An antibody Fv against an Arc family DNA-binding protein

An aspartate set among other acidic residues, near the start of a helix, marks this site on an Arc family DNA-binding protein from Alphaproteobacteria. Farther along the helix lie two isoleucines and a lysine. All structures and binding effects described here were computed, not observed in experiments.

Target sequence: MTNDDLVQFKLLLPAALKLRVEAEANANRRSLSKEIVAVLEEKFPEPFTDDRLAALALEAAVALTKMANDTTRDQDERDIAVITLEKLRDDIRSGRTPAAAMRAYIESIQMKTSPQG

Starting Fv: VH: EVQLQESGPSLVKPSQTLSLTCSVTGDSITRRKNSWIRKFPGNKLEYMGYISHNGEAYYHPSLKSRISITRDTSKNQHYLQLSSVTTEDTATYYCANFLGIYWGEGTLVTVSA VL: DIVLTQSPATLSVTPGDSVSLSCRASQSVGFLLHWYQQKSHESPRLLIKYANELASGIPSRFSGSGSGTDFTLSINSVETEDFGMYFCQQLFSPNRTFGGGTKLEIK

Predicted structure:
């Protein structure tokens, strides 16, 4: 995606909401307009292109390979990395790597193995 | 092939400590995490906790004040202790590997006066 | 705590029917979800590991699909040996929560 055309429109915000968004924009060191756009992009992300999916698959494969070989991780964690690599490889070979499946693979390698408290 | 087997008493009185042993063959308990699970009357399964490859344990928050999971690496065994039991602790107790691929046969423990 | 909601609670079918069982997680668990079968007086038997991989020794009429929060166990042409309880389990969080189960029974 190489071409972003900007358009203008008027938006009315409740005053209290505008203040809260302005506070967050200042904390993030950007304009109110840029803060609103960032929130909207989180809510309505761009669809993945084929090039974006290929880049994510490569990033995932590199990260999973590092995890599988990381001797500071126990064997259960390393085995999950190997299985995730196999799932990714099989999906790539079949042409079945939609964005949702890629997100599930990334989330699975972030498995929690410790209590939160 | 990995095999797990539970052993221990089938009857425990209220307020006592339930103690069970899981004997593991075919893999070292120092390479992987190992789990305890129980099944209540009424077919409800509860994950109780695990012991990690290095001996550190995780416990379900509802049990944390009365559960202990330990191990003896020379015997390739891990152990469950549940203190201050009540009749609500009556269940079939299982040990399993962390990822649930291998399970013991289970042992029914009844808590009764 | 991650809650797994299985539906339906009971499913009555005739041998030869094809069925689907649902497991929904209260938050994403990626693909870290197992399906088990448990018959009376037996240990849980792993059917599907990691959402969609058939476990060793399990007949090919069983299959799993889904990721994130919505998972399905499918049984193509139910056989009489398939009646019993079915549980899902998430392995994403340390609590390793099980679903409440679906009972598959003969109609």
């Amino acid at each position: 995606m190489t071409n972003d055309d900007l358009v203008q429109f008027k938006l009315l915000l409740p005053a209290a909401l505008k203040l809260r968004v302005e506070a967050e924009a200042n904390a993030n060191r950007r304009s109110l307009s840029k803060e609103i756009v960032a929130v909207l992009e989180e809510k309505f992300p761009e669809p993945f292109t084929d090039d974006r999916l290929a880049a994510l698959a490569l990033e995932a494969a590199v990260a999973l390979t590092k995890m599988a070989n990381d001797t500071t991780r126990d064997q259960d964690e390393r085995d999950i990395a190997v299985i995730t690599l196999e799932k990714l490889r099989d999906d790539i070979r079949s042409g079945r790597t939609p964005a949702a499946a890629m997100r599930a693979y990334i989330e699975s390698i972030q498995m929690k193995t410790s209590p939160q408290g | 092939e990995v095999q797990l087997q539970e052993s221990g008493p089938s009857l425990v009185k209220p307020s006592q400590t339930l103690s069970l042993t899981c004997s593991v063959t075919g893999d070292s308990i120092t390479r992987r995490k190992n789990s305890w699970i129980r099944k209540f009357p009424g077919n409800k399964l509860e994950y109780m906790g695990y012991i990690s490859h290095n001996g550190e344990a995780y416990y379900h928050p509802s049990l944390k004040s009365r559960i202990s999971i330990t191990r003896d690496t020379s015997k390739n065994q891990h152990y469950l202790q549940l203190s201050s039991v009540t009749t609500e602790d009556t269940a079939t107790y299982y040990c399993a590997n962390f990822l649930g691929i291998y399970w013991g046969e289970g042992t029914l423990v009844t808590v009764s006066a | 705590d991650i809650v797994l909601t299985q539906s339906p609670a009971t499913l009555s079918v005739t041998p030869g029917d094809s069925v689907s069982l649902s497991c929904r997680a209260s938050q994403s668990v990626g693909f870290l979800l197992h399906w088990y079968q448990q018959k009376s007086h037996e240990s849980p038997r792993l059917l599907i590991k990691y959402a969609n991989e058939l476990a060793s020794g399990i007949p090919s009429r069983f299959s799993g699909s889904g990721s994130g929060t919505d998972f399905t166990l499918s049984i193509n042409s139910v056989e009489t040996e398939d009646f019993g309880m079915y549980f899902c389990q998430q392995l994403f969080s340390p609590n390793r929560t099980f679903g409440g189960g679906t009972k598959l029974e003969i109609k």

Numbering is sequential along each chain. Antibody residues are labelled heavy-chain or light-chain, and unlabelled residues are the target's. At the start, heavy-chain CDR-H1 met that aspartate, Asp76, and its neighbours, while the light chain covered Ile80, Ile83, Lys87 and the region around Ser108. Each variant was compared with the template, the best design up to that point.

1. Light-chain G30T + L32M + P94A was predicted to bind more tightly than the starting design. In CDR-L1, light-chain Gly30 had only grazed the target, whereas threonine packed against Ala100, Arg103 and Ala104. Light-chain Met32 kept the leucine's contact with Ile80 but lost Ser108 and Met111, and light-chain Ala94 in CDR-L3 gave up the proline's packing on Lys112. The threonine's added surface may have helped, but the pose also shifted, so credit could not be assigned. This became the template.

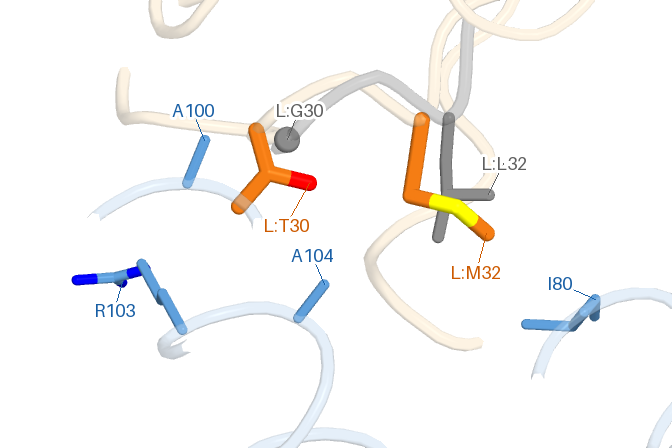
Light-chain G30T + L32M near Ile80, Ala100, Arg103 and Ala104, with old side chains gray (overlaid on the new pose), new ones orange and target residues blue. In every panel, a dashed line is a polar contact in that particular model; the text goes by what most predictions agree on, which may be fewer bonds.

2. Heavy-chain L99F + light-chain Y50R was predicted to weaken binding greatly. Heavy-chain Leu99 in CDR-H3 had rested on Ile80, while light-chain Tyr50 in CDR-L2 had packed on Ile83 and bonded through its backbone to Lys87. No reliable pose emerged. Phenylalanine may have been too bulky, or arginine unwelcome beside a lysine.

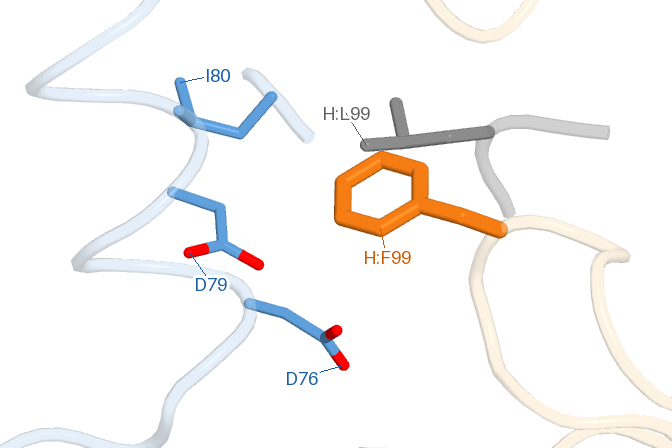
Heavy-chain L99F with Asp76, Asp79 and Ile80.

3. With heavy-chain R32Y + Y50F + light-chain A94Y, predicted affinity decreased. Heavy-chain Arg32 had formed salt bridges with Asp76 and Asp79, whereas tyrosine merely packed on Asp76. The other two positions made little contact before or after, so removing a positive charge from the acidic patch was a plausible cause.

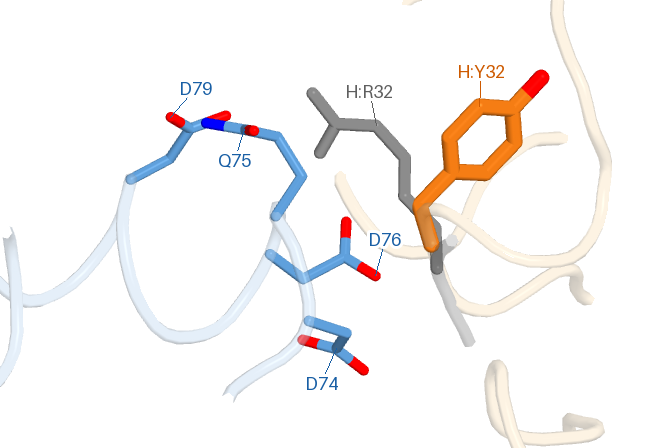
Heavy-chain R32Y with Asp74, Gln75, Asp76 and Asp79.

4. Light-chain T30Y + F31G was predicted to bind much more weakly. Light-chain Phe31 had spanned Ile83, Thr84, Lys87, Ala100 and Ala104, which glycine could not do, and tyrosine put a large ring where the compact threonine had fitted. Either might explain why the complex could not be modelled with confidence.

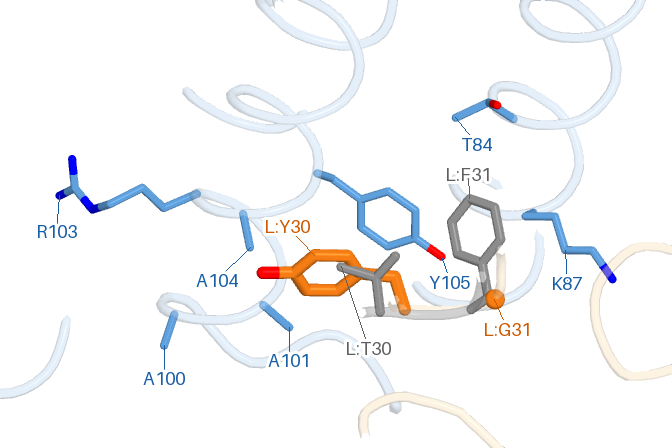
Light-chain T30Y + F31G with Thr84, Lys87, Ala100, Arg103 and Ala104.

5. Heavy-chain K33N + F98Y was predicted to weaken binding. Heavy-chain Lys33 had paired with Asp74 and Glu77. Asparagine hydrogen-bonded to Asp74 and packed on Asp76, but offered no charge. Heavy-chain Tyr98 lost the phenylalanine's contact with Asp76, the pose moved, and hydrogen bonds to Asp74 and Gln75 from nearby heavy-chain residues disappeared. The grip on the acidic patch appeared to have loosened.

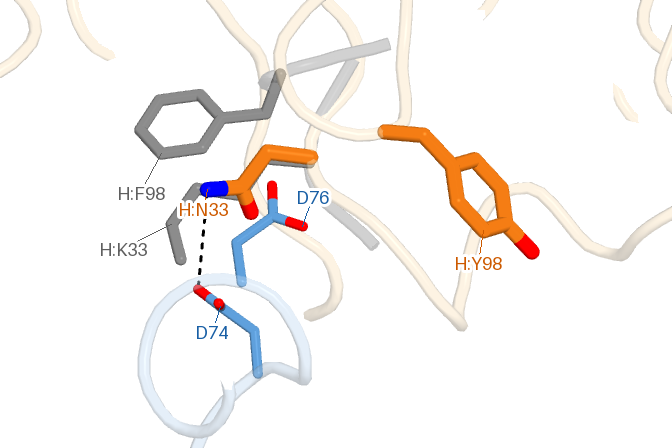
Heavy-chain K33N + F98Y with Asp74 and Asp76, the old binder overlaid on the new pose.

6. For heavy-chain N34W + light-chain F92V, predicted affinity increased. Heavy-chain position 34 had no lasting target contact with either side chain. In CDR-L3, light-chain Phe92 had packed on Arg103 and Glu107, while valine only brushed Glu107. Heavy-chain Leu99 gained packing on Asp76, and heavy-chain Lys33 lost its bridge to Glu77. These contacts did not readily explain the gain. Both replacements entered the template.

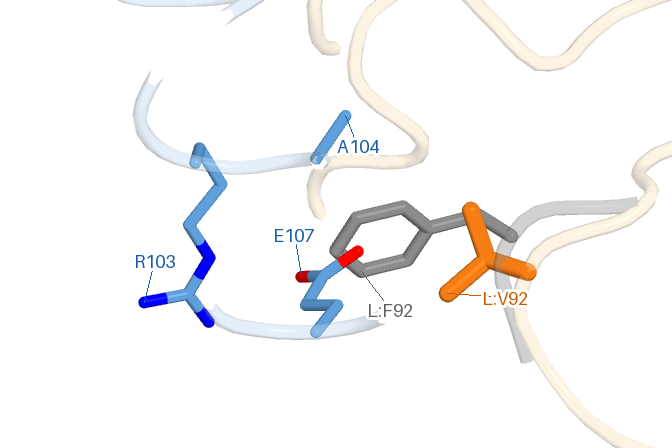
Light-chain F92V with Arg103, Ala104 and Glu107.

7. Heavy-chain Y50T + light-chain T30R was predicted to bind more weakly. Heavy-chain Tyr50 in CDR-H2 had only a glancing contact with the target's tail, and threonine had none. Light-chain Arg30 abandoned the packing on Ala100, Arg103 and Ala104 and, in a shifted pose, skimmed Tyr105, Ser108 and Ile109. A long cation probably fitted poorly beside Arg103.

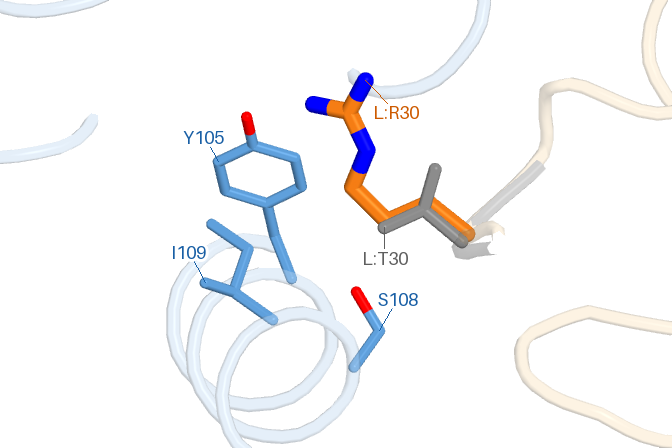
Light-chain T30R with Tyr105, Ser108 and Ile109, the old binder overlaid on the new pose.

8. Heavy-chain K33P + Y58V + light-chain Y50V brought a large decrease in predicted affinity, and no dependable pose. Proline has neither the charge with which heavy-chain Lys33 had engaged Asp74 nor a backbone NH to offer Asp76. Valine removed the light-chain ring that had lain on Ile83. Heavy-chain Tyr58 had made no steady contact, leaving the other two as likelier causes.

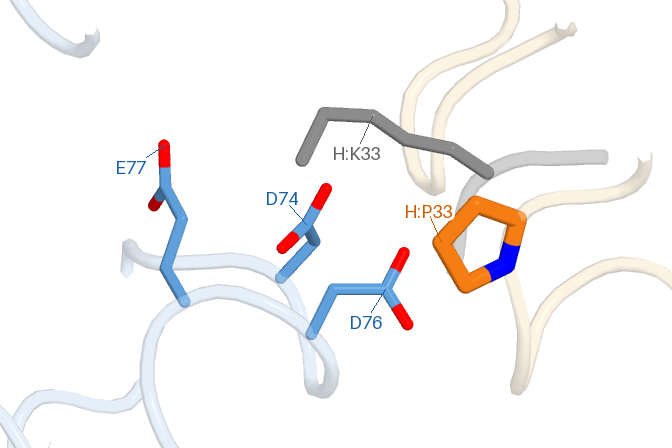
Heavy-chain K33P with Asp74, Asp76 and Glu77, overlaid on the template's pose.

9. Light-chain T30I + N52T was predicted to weaken binding sharply. Yet isoleucine still packed on Ala100, Arg103 and Ala104, and light-chain Thr52 in CDR-L2 kept the asparagine's hydrogen bond to Lys87. Light-chain Phe31 did lose touch with Ile83, but the contacts hardly accounted for so large an effect.

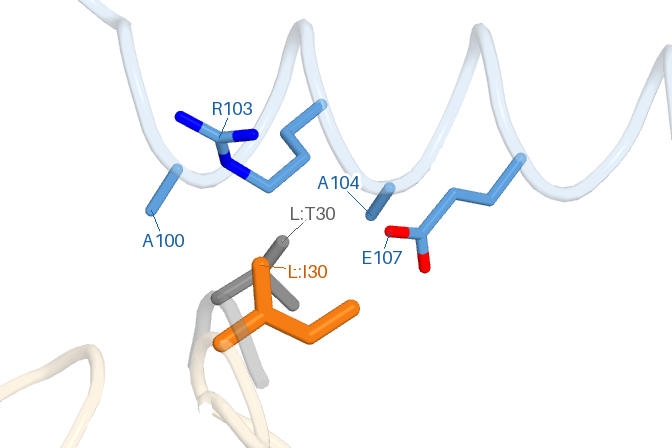
Light-chain T30I with Ala100, Arg103, Ala104 and Glu107.

10. Predicted affinity decreased with heavy-chain R31T + light-chain N52Q + V92K. Heavy-chain position 31 retained its backbone bond to Gln75, which needs no particular side chain. Light-chain Gln52, a methylene longer than asparagine, lost the hydrogen bond to Lys87, and light-chain Lys92 lost the valine's faint contact with Glu107. The missing bond may have mattered, though the pose also changed.

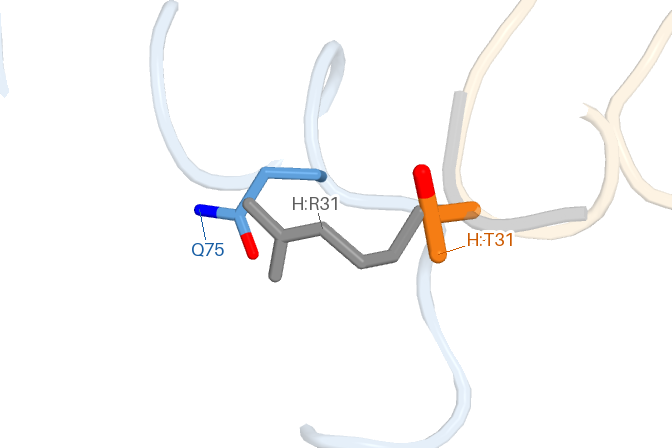
Heavy-chain R31T with Gln75.

11. Heavy-chain R32M + H53N + light-chain Y50E was predicted to bind far more weakly, and its placement was uncertain. Methionine removed the charge facing Asp76 and Asp79. Asparagine replaced a CDR-H2 histidine that had both packed on and hydrogen-bonded to Asp74, and glutamate put a carboxylate where a ring had covered Ile83. Any of these could have contributed.

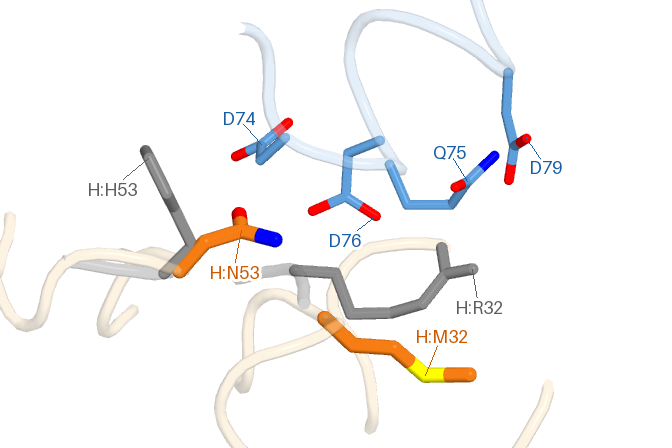
Heavy-chain R32M + H53N with Asp74, Gln75, Asp76 and Asp79, overlaid on the template's pose.

12. Heavy-chain I101L + light-chain S28G + A94K was predicted to strengthen binding. Neither heavy-chain Leu101 nor light-chain Lys94 held a steady target contact, and their predecessors had made little or none. Light-chain Ser28 had also been free, but in a shifted pose the glycine bonded backbone to backbone with Met111. Light-chain Thr30 left Ala104, packed on Tyr105 and Ile109, and formed its own backbone bond with Ser108. Glycine's flexibility may have let CDR-L1 settle along this segment. All three replacements were carried forward.

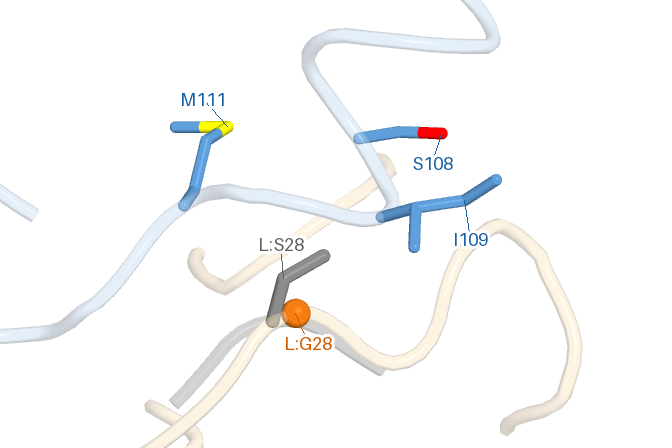
Light-chain S28G with Ser108, Ile109 and Met111, the old binder overlaid on the new pose.

13. With heavy-chain K33I + light-chain F31W + Y50F, predicted affinity decreased steeply and no convincing pose remained. Isoleucine could not reproduce the lysine's salt bridges, now with Asp74 and Asp76. The light-chain replacements enlarged the ring on Ile83, Thr84 and Lys87 and took the hydroxyl from the other ring on Ile83. Their effects could not be separated from the lost charge.

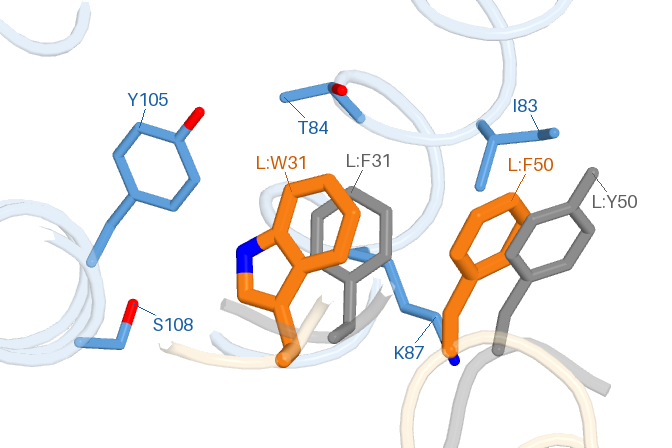
Light-chain F31W + Y50F with Ile83, Thr84 and Lys87, overlaid on the template's pose.

14. Heavy-chain R32A + light-chain F31E + Y50V was predicted to bind much more weakly. It removed the arginine bridging Asp76 and Asp79 along with both rings on Ile83. Stripping both ends of the helix contact at once probably explained the lack of a trustworthy pose.

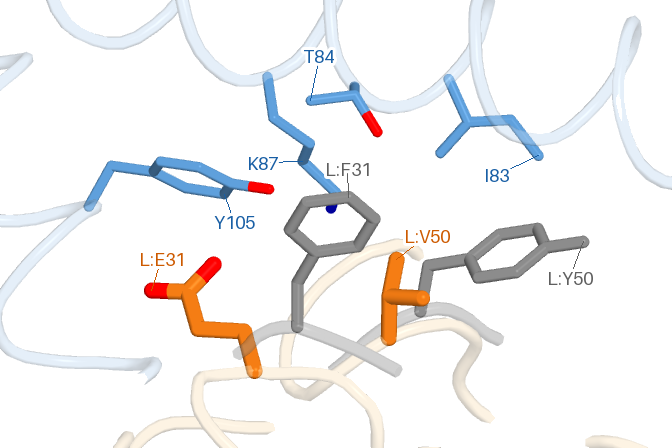
Light-chain F31E + Y50V with Ile83, Thr84 and Lys87, overlaid on the template's pose.

15. Light-chain F31E + N52W was predicted to weaken binding severely. Glutamate formed a salt bridge with Lys87 but gave up the phenylalanine's packing on Ile83 and Thr84. Tryptophan packed on Lys87 in place of the asparagine's hydrogen bond. The bridges from light-chain Glu53 to Lys87 and heavy-chain Lys33 to Asp76 also broke. The new ion pair thus seemed a poor exchange.

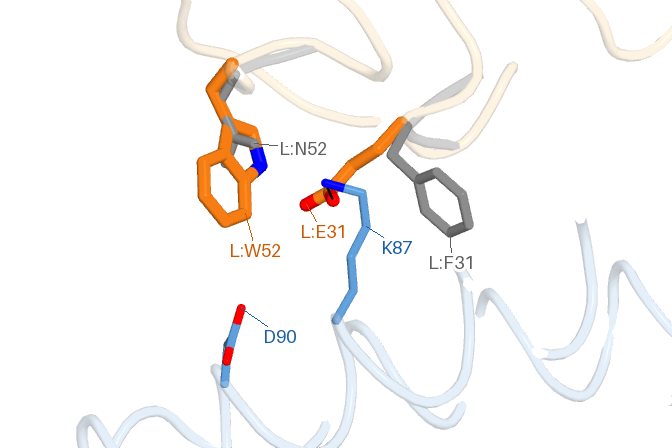
Light-chain F31E + N52W with Lys87 and Asp90, the old binder overlaid on the new pose.

16. Heavy-chain R32K + light-chain T30S left predicted affinity essentially unchanged. Lysine packed on Gln75 and Asp76 without the arginine's salt bridges, suggesting that a nearby positive charge could suffice. Serine kept the backbone bond to Ser108 and packed there instead of on Tyr105 and Ile109, while light-chain Phe31 picked up Tyr105. The template was retained.

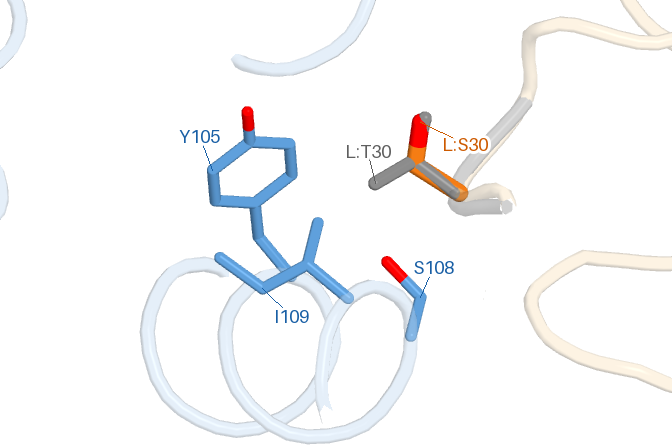
Light-chain T30S with Tyr105, Ser108 and Ile109.

17. Light-chain G28S + T30G, restoring two starting residues, was predicted to bind more weakly. Serine lost the backbone bond to Met111 and just reached Glu107, while glycine lost the threonine's contacts with Tyr105, Ser108 and Ile109. The pose shifted, consistent with this pair having held CDR-L1 against the target.

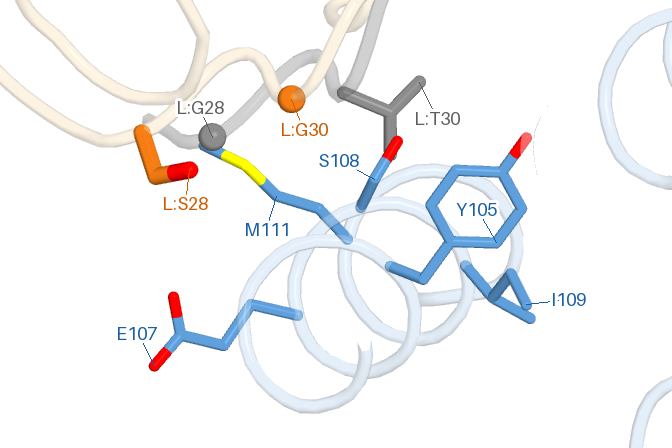
Light-chain G28S + T30G with Tyr105, Glu107, Ser108, Ile109 and Met111.

18. For light-chain V29Y + F31W + Y50N, predicted affinity decreased greatly. Tyrosine, like valine, only grazed Ser108, and tryptophan kept the phenylalanine's partners. Asparagine stayed on Ile83 but lost the backbone bond to Lys87. Light-chain Thr30 lost its bond to Ser108, heavy-chain Arg31 lost one to Gln75, and heavy-chain Lys33 traded its Asp76 salt bridge for Glu77. Extra bulk in CDR-L1 may have disturbed the wider fit.

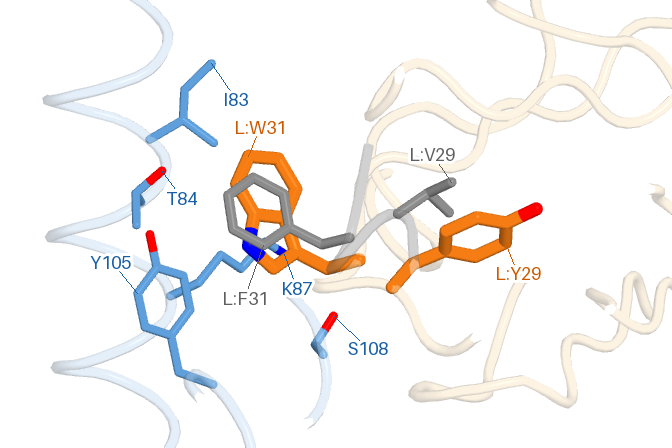
Light-chain V29Y + F31W with Ile83, Thr84, Lys87 and Ser108.

The best design was variant 12, predicted to bind far more tightly than the start, with a confidently modelled interface. It carried heavy-chain N34W + I101L and light-chain S28G + G30T + L32M + F92V + P94K.

Final Fv: VH: EVQLQESGPSLVKPSQTLSLTCSVTGDSITRRKWSWIRKFPGNKLEYMGYISHNGEAYYHPSLKSRISITRDTSKNQHYLQLSSVTTEDTATYYCANFLGLYWGEGTLVTVSA VL: DIVLTQSPATLSVTPGDSVSLSCRASQGVTFMLHWYQQKSHESPRLLIKYANELASGIPSRFSGSGSGTDFTLSINSVETEDFGMYFCQQLVSKNRTFGGGTKLEIK

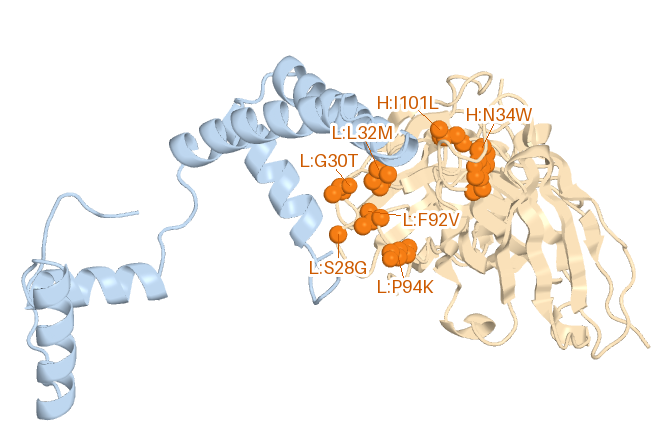
The whole final complex, with the target pale blue, the binder pale orange and side chains that differ from the start as orange spheres.

The predictions favored positive charge against Asp74, Asp76 and Asp79, from arginine or lysine at heavy-chain 32 and lysine at heavy-chain 33, supported by heavy-chain His53 and Phe98. They favored hydrophobic cover of Ile80 by heavy-chain Leu99 and light-chain Met32, and of Ile83 by the rings of light-chain Phe31 and Tyr50. Lys87 was best met by light-chain Asn52 and Glu53. Toward Ser108 and Met111 they favored small residues that allowed backbone bonding: glycine at light-chain 28, and threonine or serine at light-chain 30.

They argued against neutralizing heavy-chain 32 or 33, enlarging light-chain 30, or replacing light-chain Phe31, Tyr50 or Asn52, even with similar side chains. Because every variant combined replacements, each of these preferences remained an inference.